Nanobody design against the Spo0A C-terminal domain-containing protein

A phenylalanine sits among the helices of this site, with methionine, isoleucine and tyrosine side chains nearby. The target is a bacterial sporulation initiation factor Spo0A C-terminal domain-containing protein, and the binder is a nanobody. Every structure and effect described here comes from computational prediction, not measurement.

Target sequence, possibly one domain of the protein: MKMEKILKKVARANGVTVKEVETEIQAAINEAWNNPPDDAAAVYQRKVPCMGEIPTPDEFIRFMANEIRINNQI

Starting nanobody: QVQLQESGGGLVQPGGSLRLSCAASGRTSVVLIMGWFRQAPGKGREFVASISIINDGTDYTDSVKGRFTISRDNAKNTMYLQMNNLKPEDTATYYCARANPAALPFTEANVAHWGQGTQVTVSS

Predicted starting complex, target first:
């Protein structure tokens, strides 16, 4: 599924714009990566592919889409 | 701010069915994953089912697979749990839950908003 379609779907479902989705997701990523709630979360965060130290919204959403699909296959 | 309200609980006989609803009102943050947890008397709150807005992917705890179905209706901002072939061990308070968007995995610790709970009792 193309990223643009995913972002529009999330925006529609949440009653906001795509830009608002990206802004809120980046803010949540920044908080979570700087302050992992526990060791299990920190381990999971290392699985998210990213070019920098902290994922972009695109990188995070791609991981989530793939992670859920993998879990459903088992 | 967001408020979650469950409905559809009740008393049923073994083998019966119930459909739980979770209506959301207000909005404070983006949600990507939402789901259901349950708590039996004297036990901790356990994961039941989840659904992703990203790809409509679903996940279920093993004991409910094949019997429960999670779904959602974007137009009504409502999530559902269809519970079929109910067993006494399904007796619990059922809570709807919305996750923090960046909190992984979807666990009790990473839930941003809880509903009030609805009682499901399966008894002969």
């Amino acid at each position: 599924m193309k990223m643009e379609k995913i972002l529009k779907k999330v925006a529609r479902a949440n009653g906001v714009t795509v830009k608002e989705v990206e802004t809120e997701i980046q803010a949540a990523i920044n908080e979570a990566w700087n302050n992992p709630p526990d060791d299990a979360a920190a381990v999971y965060q290392r699985k998210v592919p990213c070019m920098g130290e902290i994922p972009t919204p695109d990188e995070f959403i791609r991981f989530m889409a793939n992670e859920i699909r993998i879990n459903n296959q088992i | 701010q967001v408020q979650l309200q469950e409905s559809g609980g009740g008393l049923v006989q073994p083998g019966g069915s119930l459909r739980l609803s979770c209506a959301a009102s207000g909005r404070t943050s983006v949600v990507l994953i939402m789901g259901w947890f349950r708590q039996a008397p004297g036990k901790g709150r356990e994961f039941v089912a989840s659904i992703s807005i990203i790809n409509d992917g679903t996940d279920y705890t093993d004991s409910v697979k094949g019997r429960f179905t999670i779904s959602r209706d974007n137009a009504k901002n409502t999530m559902y749990l269809q519970m079929n072939n109910l067993k006494p061990e399904d007796t619990a308070t059922y809570y709807c839950a919305r996750a923090n968007p960046a909190a992984l995995p979807f666990t009790e610790a990473n839930v941003a908003h809880w509903g009030q709970g609805t009682q499901v009792t399966v008894s002969s």

Numbering runs sequentially along each chain, without an antibody scheme. All changes are in the binder, whose three binding loops are CDR1, CDR2 and CDR3. Each variant is made from the baseline, the best design so far, and compared with it.

1. What do I53W and D56P do in CDR2? Result: The variant is a poorer predicted binder. I53 rests against target V10 and A13, while tryptophan keeps only A13. Proline removes the salt bridge from D56 to target K9, and binder I33 also loses target M64. Both the missing charge and the added bulk are plausible costs, and this pair cannot separate them.

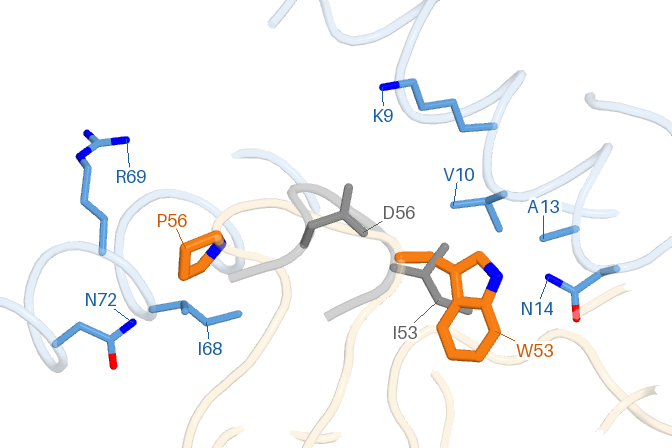
I53W and D56P near target K9, V10 and A13, with old side chains in gray, new ones in orange and target residues in blue. Each close-up shows one of several predicted models, with close polar atoms joined by dashes; only those that persist from model to model count as bonds in the text.

2. How does CDR3 respond to L104R and N110T? Result: The pair is predicted to be harmless, with no advantage, so the baseline stays. L104 lies against target Y44, F60, F63 and M64. Arginine keeps the first two and forms a salt bridge with target E67, which may offset the lost hydrophobic contact. Either residue at binder position 110 only grazes target P37.

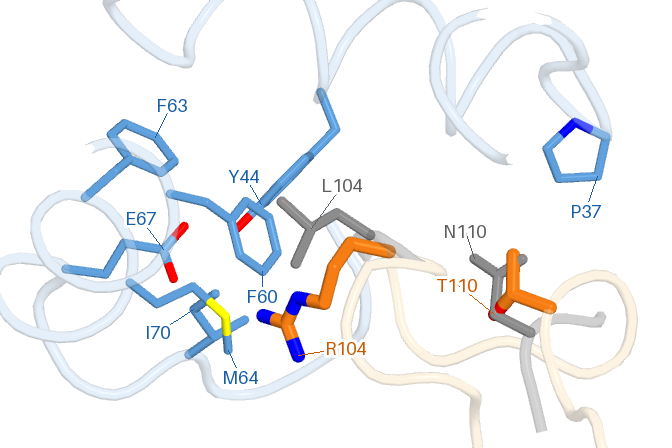
L104R and N110T with target P37, Y44, F60 and E67.

3. What follows from R27Y and L32P in CDR1, with G57E in CDR2? Result: This is a far poorer predicted binder. In the baseline, R27 hydrogen-bonds to target A13 and N14, L32 nestles among target V10, I25, F60 and M64, and G57 makes little contact. The variant cannot be placed reliably, so its contacts are unknown. Proline is a reasonable suspect, since it removes a well-buried leucine and constrains the backbone.

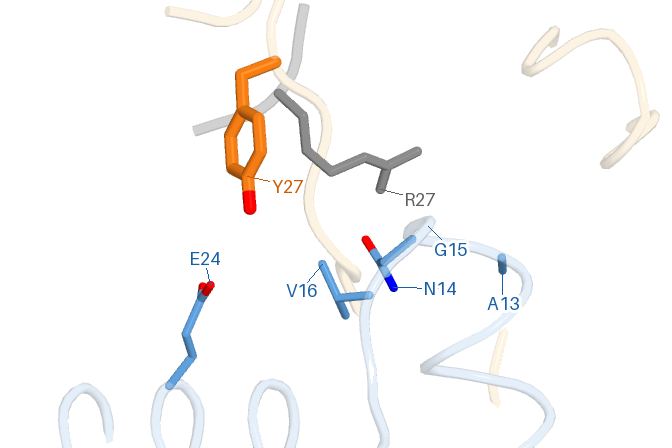
R27Y near target A13 and N14, with the variant laid onto the baseline's pose.

4. What is the effect of I54R and T58S in CDR2? Result: Together they are predicted to be harmful. I54 occupies a nonpolar patch of target I6, I61, M64 and A65, and the T58 backbone hydrogen-bonds to target N72. No dependable binding arrangement emerges for the variant. A long, charged arginine probably suits that patch badly, though the serine may contribute.

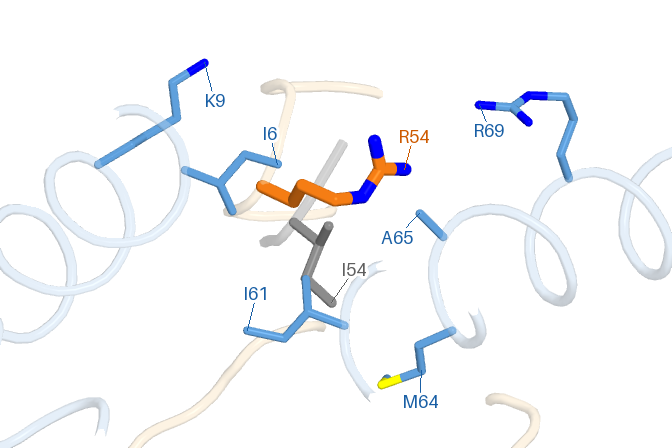
I54R beside target I6, I61, M64 and A65.

5. How do R27Y, D59T and P101L fare, one in each loop? Result: Predicted binding is about the same, and none is carried forward. Tyrosine gives up the hydrogen bonds of R27 to target A13 and N14. Leucine extends the contact of P101 from target A28 to E24 and I25, while binder position 59 remains peripheral. The gain and loss may cancel, or both may matter little. R27Y alone now seems an unlikely explanation for variant 3.

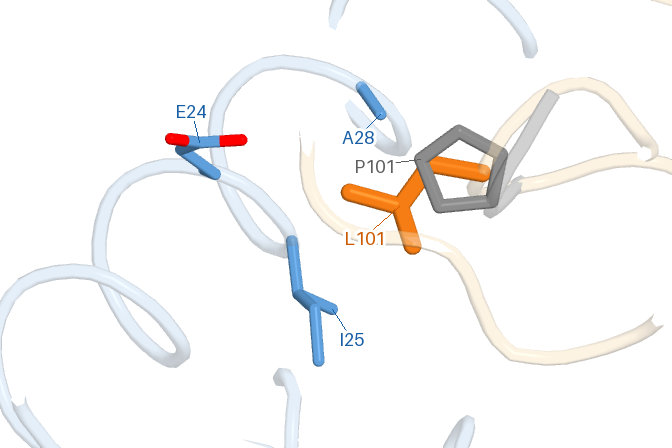
P101L with target E24, I25 and A28.

6. What happens with I54V in CDR2 and L104I in CDR3? Result: The variant is a better predicted binder and becomes the baseline. Valine keeps target M64 and A65 but releases I6 and I61. Isoleucine keeps the aromatic target residues Y44, F60 and F63. Binder L32, A102 and P105 gain target I61, F60 and A41 respectively, while binder S52 and T58 lose contacts. These modest changes in hydrophobic shape may let the loops settle more comfortably.

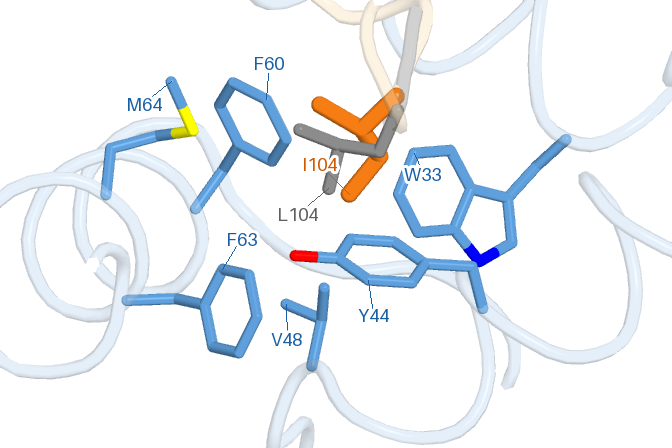
L104I among target Y44, F60, F63 and M64.

7. What comes of pairing I33V in CDR1 with N55Y in CDR2? Result: The combination is predicted to be harmful. The shorter valine hardly reaches target M64. Tyrosine trades the hydrogen bond from N55 to the target M64 backbone for contact with target M1, I6 and A65. A backbone hydrogen bond that binder I53 makes to target K9 in this baseline also disappears. The ring's new contacts apparently do not repay these losses.

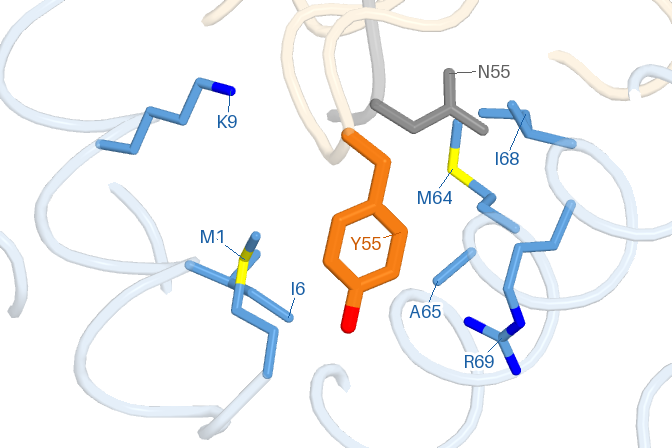
N55Y near target M1, I6, M64 and A65.

8. How does the interface take I53M in CDR2 and P101W in CDR3? Result: They make a poorer predicted binder. Methionine keeps target A13 but loses V10 and the backbone bond to K9. Tryptophan spreads from target A28 across V21, E24 and I25, while binder V30 loses its hold on target V21 and E24. The large ring may be displacing CDR1, although neither change is tested alone.

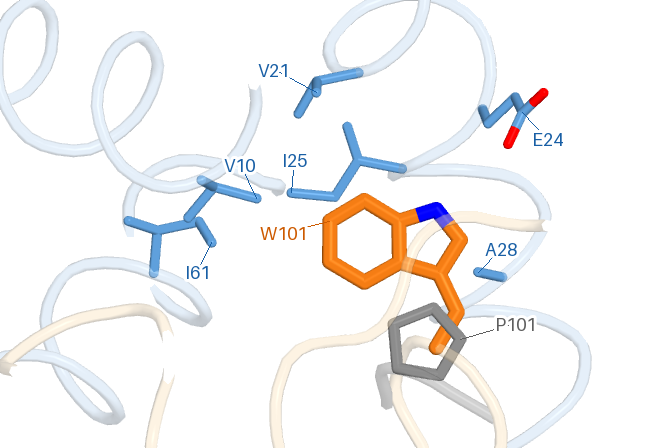
P101W with target V21, E24, I25 and A28.

9. What do S52T in CDR2 and A102V and I104T in CDR3 do together? Result: The set is predicted to be harmful. T52 gains target I68, and V102 keeps the same partners as alanine. T104, however, retains only target Y44, losing F60 and F63. A small polar residue plausibly fills this aromatic pocket less well, but the bond from binder I53 to target K9 also goes, so the cause is uncertain.

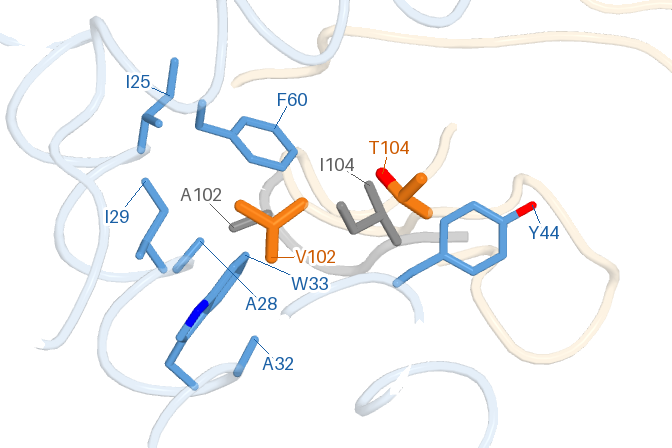
A102V and I104T beside target A28, I29, Y44 and F60.

10. What about G57S in CDR2 with P105L and A109S in CDR3? Result: These changes are predicted to be helpful, and all three enter the baseline. Leucine stays against target Y44 and exchanges A41 for A40. Where A109 leaned on target P37, serine brings a hydroxyl and hydrogen-bonds to target D38. S57 only brushes target E67 and R69. The new bond and the larger nonpolar side chain could each help, but the credit belongs to the group.

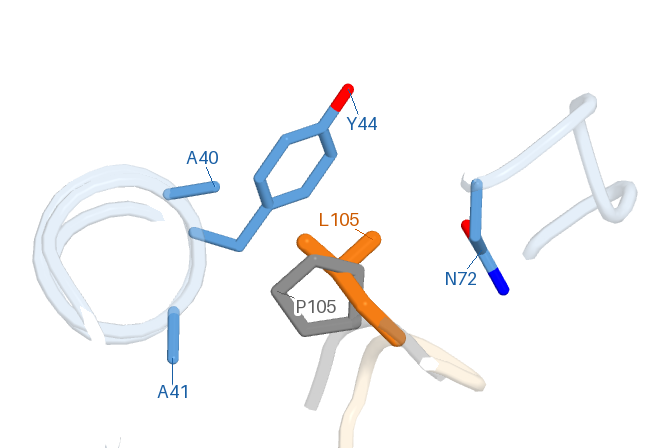
P105L near target A40, A41 and Y44.

11. What does I53L do on its own in CDR2? Result: It gives a better predicted binder and is carried forward. Leucine preserves the backbone hydrogen bond to target K9 and the contact with A13, while dropping V10. The contacts do not explain the gain. Moving the side chain's branch away from the backbone may ease the fit against the target helix.

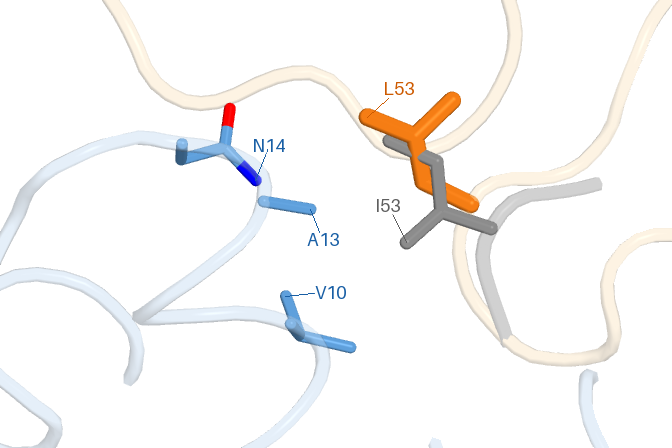
I53L with target V10, A13 and N14.

12. How does N55I, also in CDR2, compare? Result: The change is predicted to be harmful. N55 now only skims target M64, A65 and N66, whereas isoleucine presses against target A65, I68 and R69. The backbone bond to target K9 moves from binder L53 to V54. As with tyrosine here, extra contact may come at the price of shifting the loop.

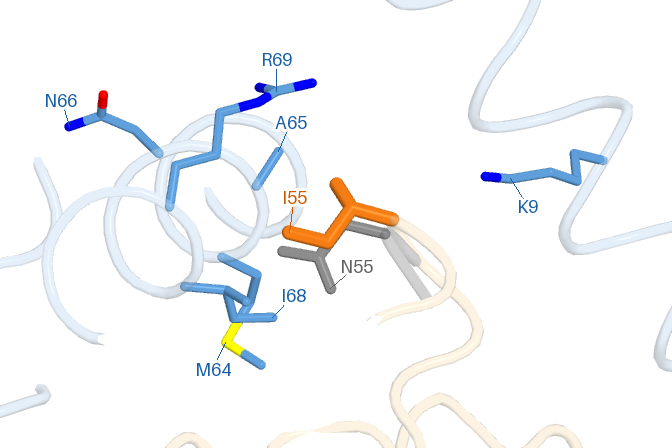
N55I beside target K9, A65, I68 and R69.

13. What happens when L53V and V54E in CDR2 join F106L in CDR3? Result: The variant is a much poorer predicted binder. In the baseline, L53 and F106 make backbone hydrogen bonds to target K9 and N72 respectively, and V54 sits on target M64 and A65. The variant's placement is too uncertain to describe. Glutamate on that nonpolar patch is a likely cost, echoing the arginine of variant 4, but neither charge is tested alone.

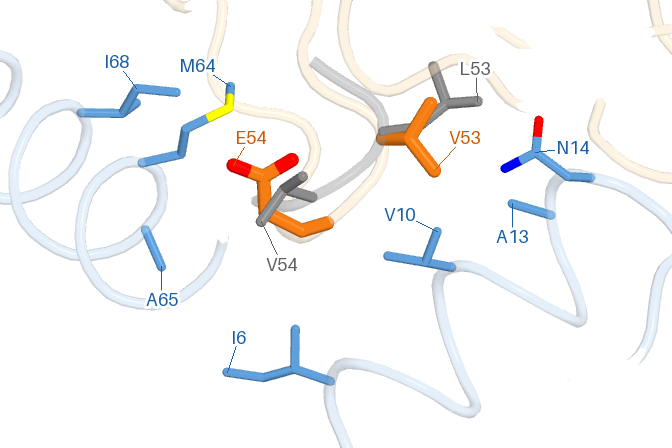
V54E and L53V near target V10, A13, M64 and A65.

14. What is the effect of V54I, which restores the starting residue? Result: The reversal is predicted to be harmful. Isoleucine keeps target M64 and A65 and regains I61, so added contact does not ensure a better design. Its extra carbon may crowd CDR2 against the helix. This single change supports valine here and suggests that it contributed in variant 6.

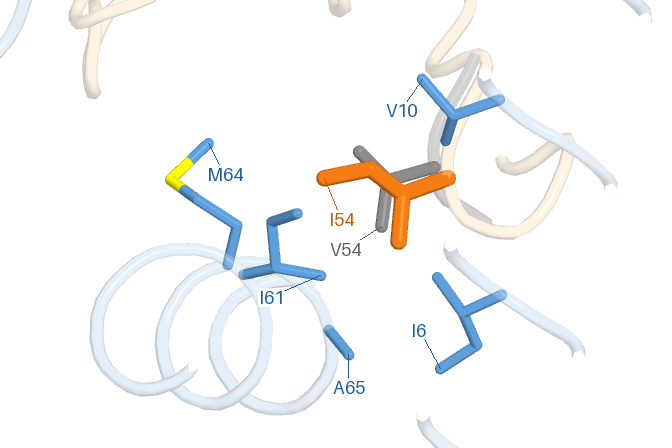
V54I with target I61, M64 and A65.

15. How does CDR2 respond to L53G and D59P? Result: The pair yields a poorer predicted binder. Glycine loses the contact with target A13 and the bond to K9. In this baseline D59 rests on target N71 and hydrogen-bonds to the N72 backbone, and proline keeps neither interaction. Either loss could matter, as could the altered flexibility of the loop.

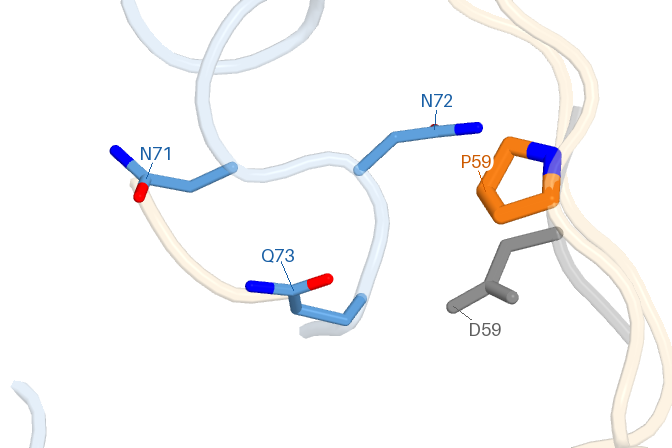
D59P beside target N71, N72 and Q73.

16. What does L53Y do alone? Result: Tyrosine is predicted to be harmful. It still meets target A13, but the backbone hydrogen bond to target K9 is gone. The ring may be too bulky to let CDR2 sit as it does with leucine, a reading consistent with the tryptophan of variant 1.

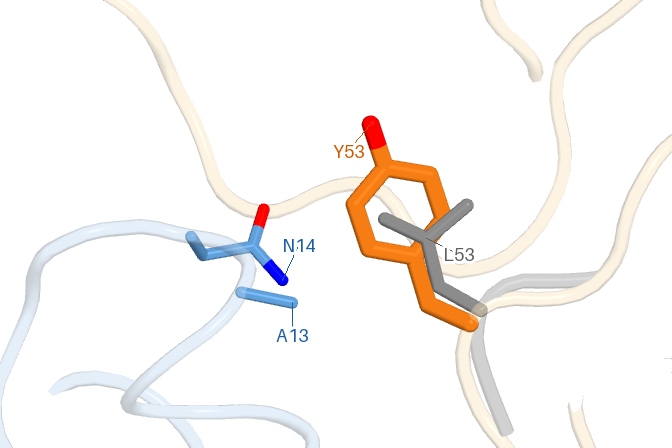
L53Y near target A13 and N14.

The best design is variant 11, which carries I53L, I54V, G57S, L104I, P105L and A109S. It is a far better predicted binder than the start, and its interface is modelled with moderate confidence.

Final nanobody: QVQLQESGGGLVQPGGSLRLSCAASGRTSVVLIMGWFRQAPGKGREFVASISLVNDSTDYTDSVKGRFTISRDNAKNTMYLQMNNLKPEDTATYYCARANPAAILFTESNVAHWGQGTQVTVSS

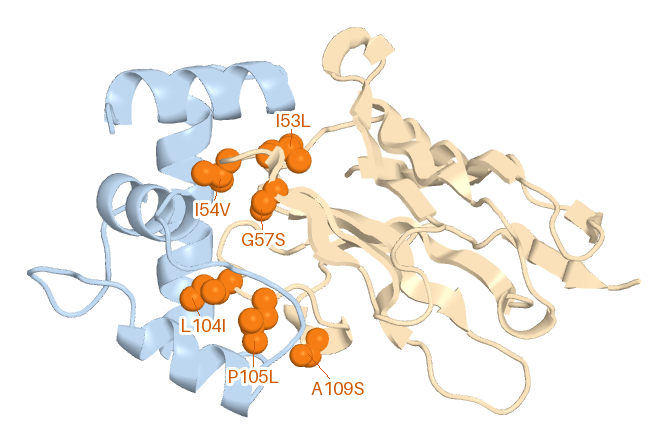
The whole final complex, with the target in pale blue, the binder in pale orange and side chains that differ from the start as orange spheres.

The predictions favor a binder that covers this target's nonpolar helical surface with small to medium aliphatic side chains. In CDR1, L32 meets target V10, I25 and F60, flanked by binder V30 and I33. In CDR3, I104 fits among target Y44, F60, F63 and M64, while the compact binder residues P101 and A102 lie over target A28. The clearest preferences come from single changes in CDR2: leucine over isoleucine or tyrosine at 53, valine over isoleucine at 54, and asparagine over isoleucine at 55.

Around this core, the favored design has polar links from binder D56 and the L53 backbone to target K9, from binder D59 to target N72, and from binder S109 to target D38. S109 is supported only as part of a group with binder S57 and L105.

The predictions argue against aromatic bulk at binder position 53 and larger hydrophobic residues at 55. Less directly, because the changes come in combination, they discourage charge at 54, proline at 32, 56 or 59, tryptophan at 101 and threonine at 104. They favor side chains that fit without disturbing the neighbouring backbone hydrogen bonds, even when a larger one would touch more of the target.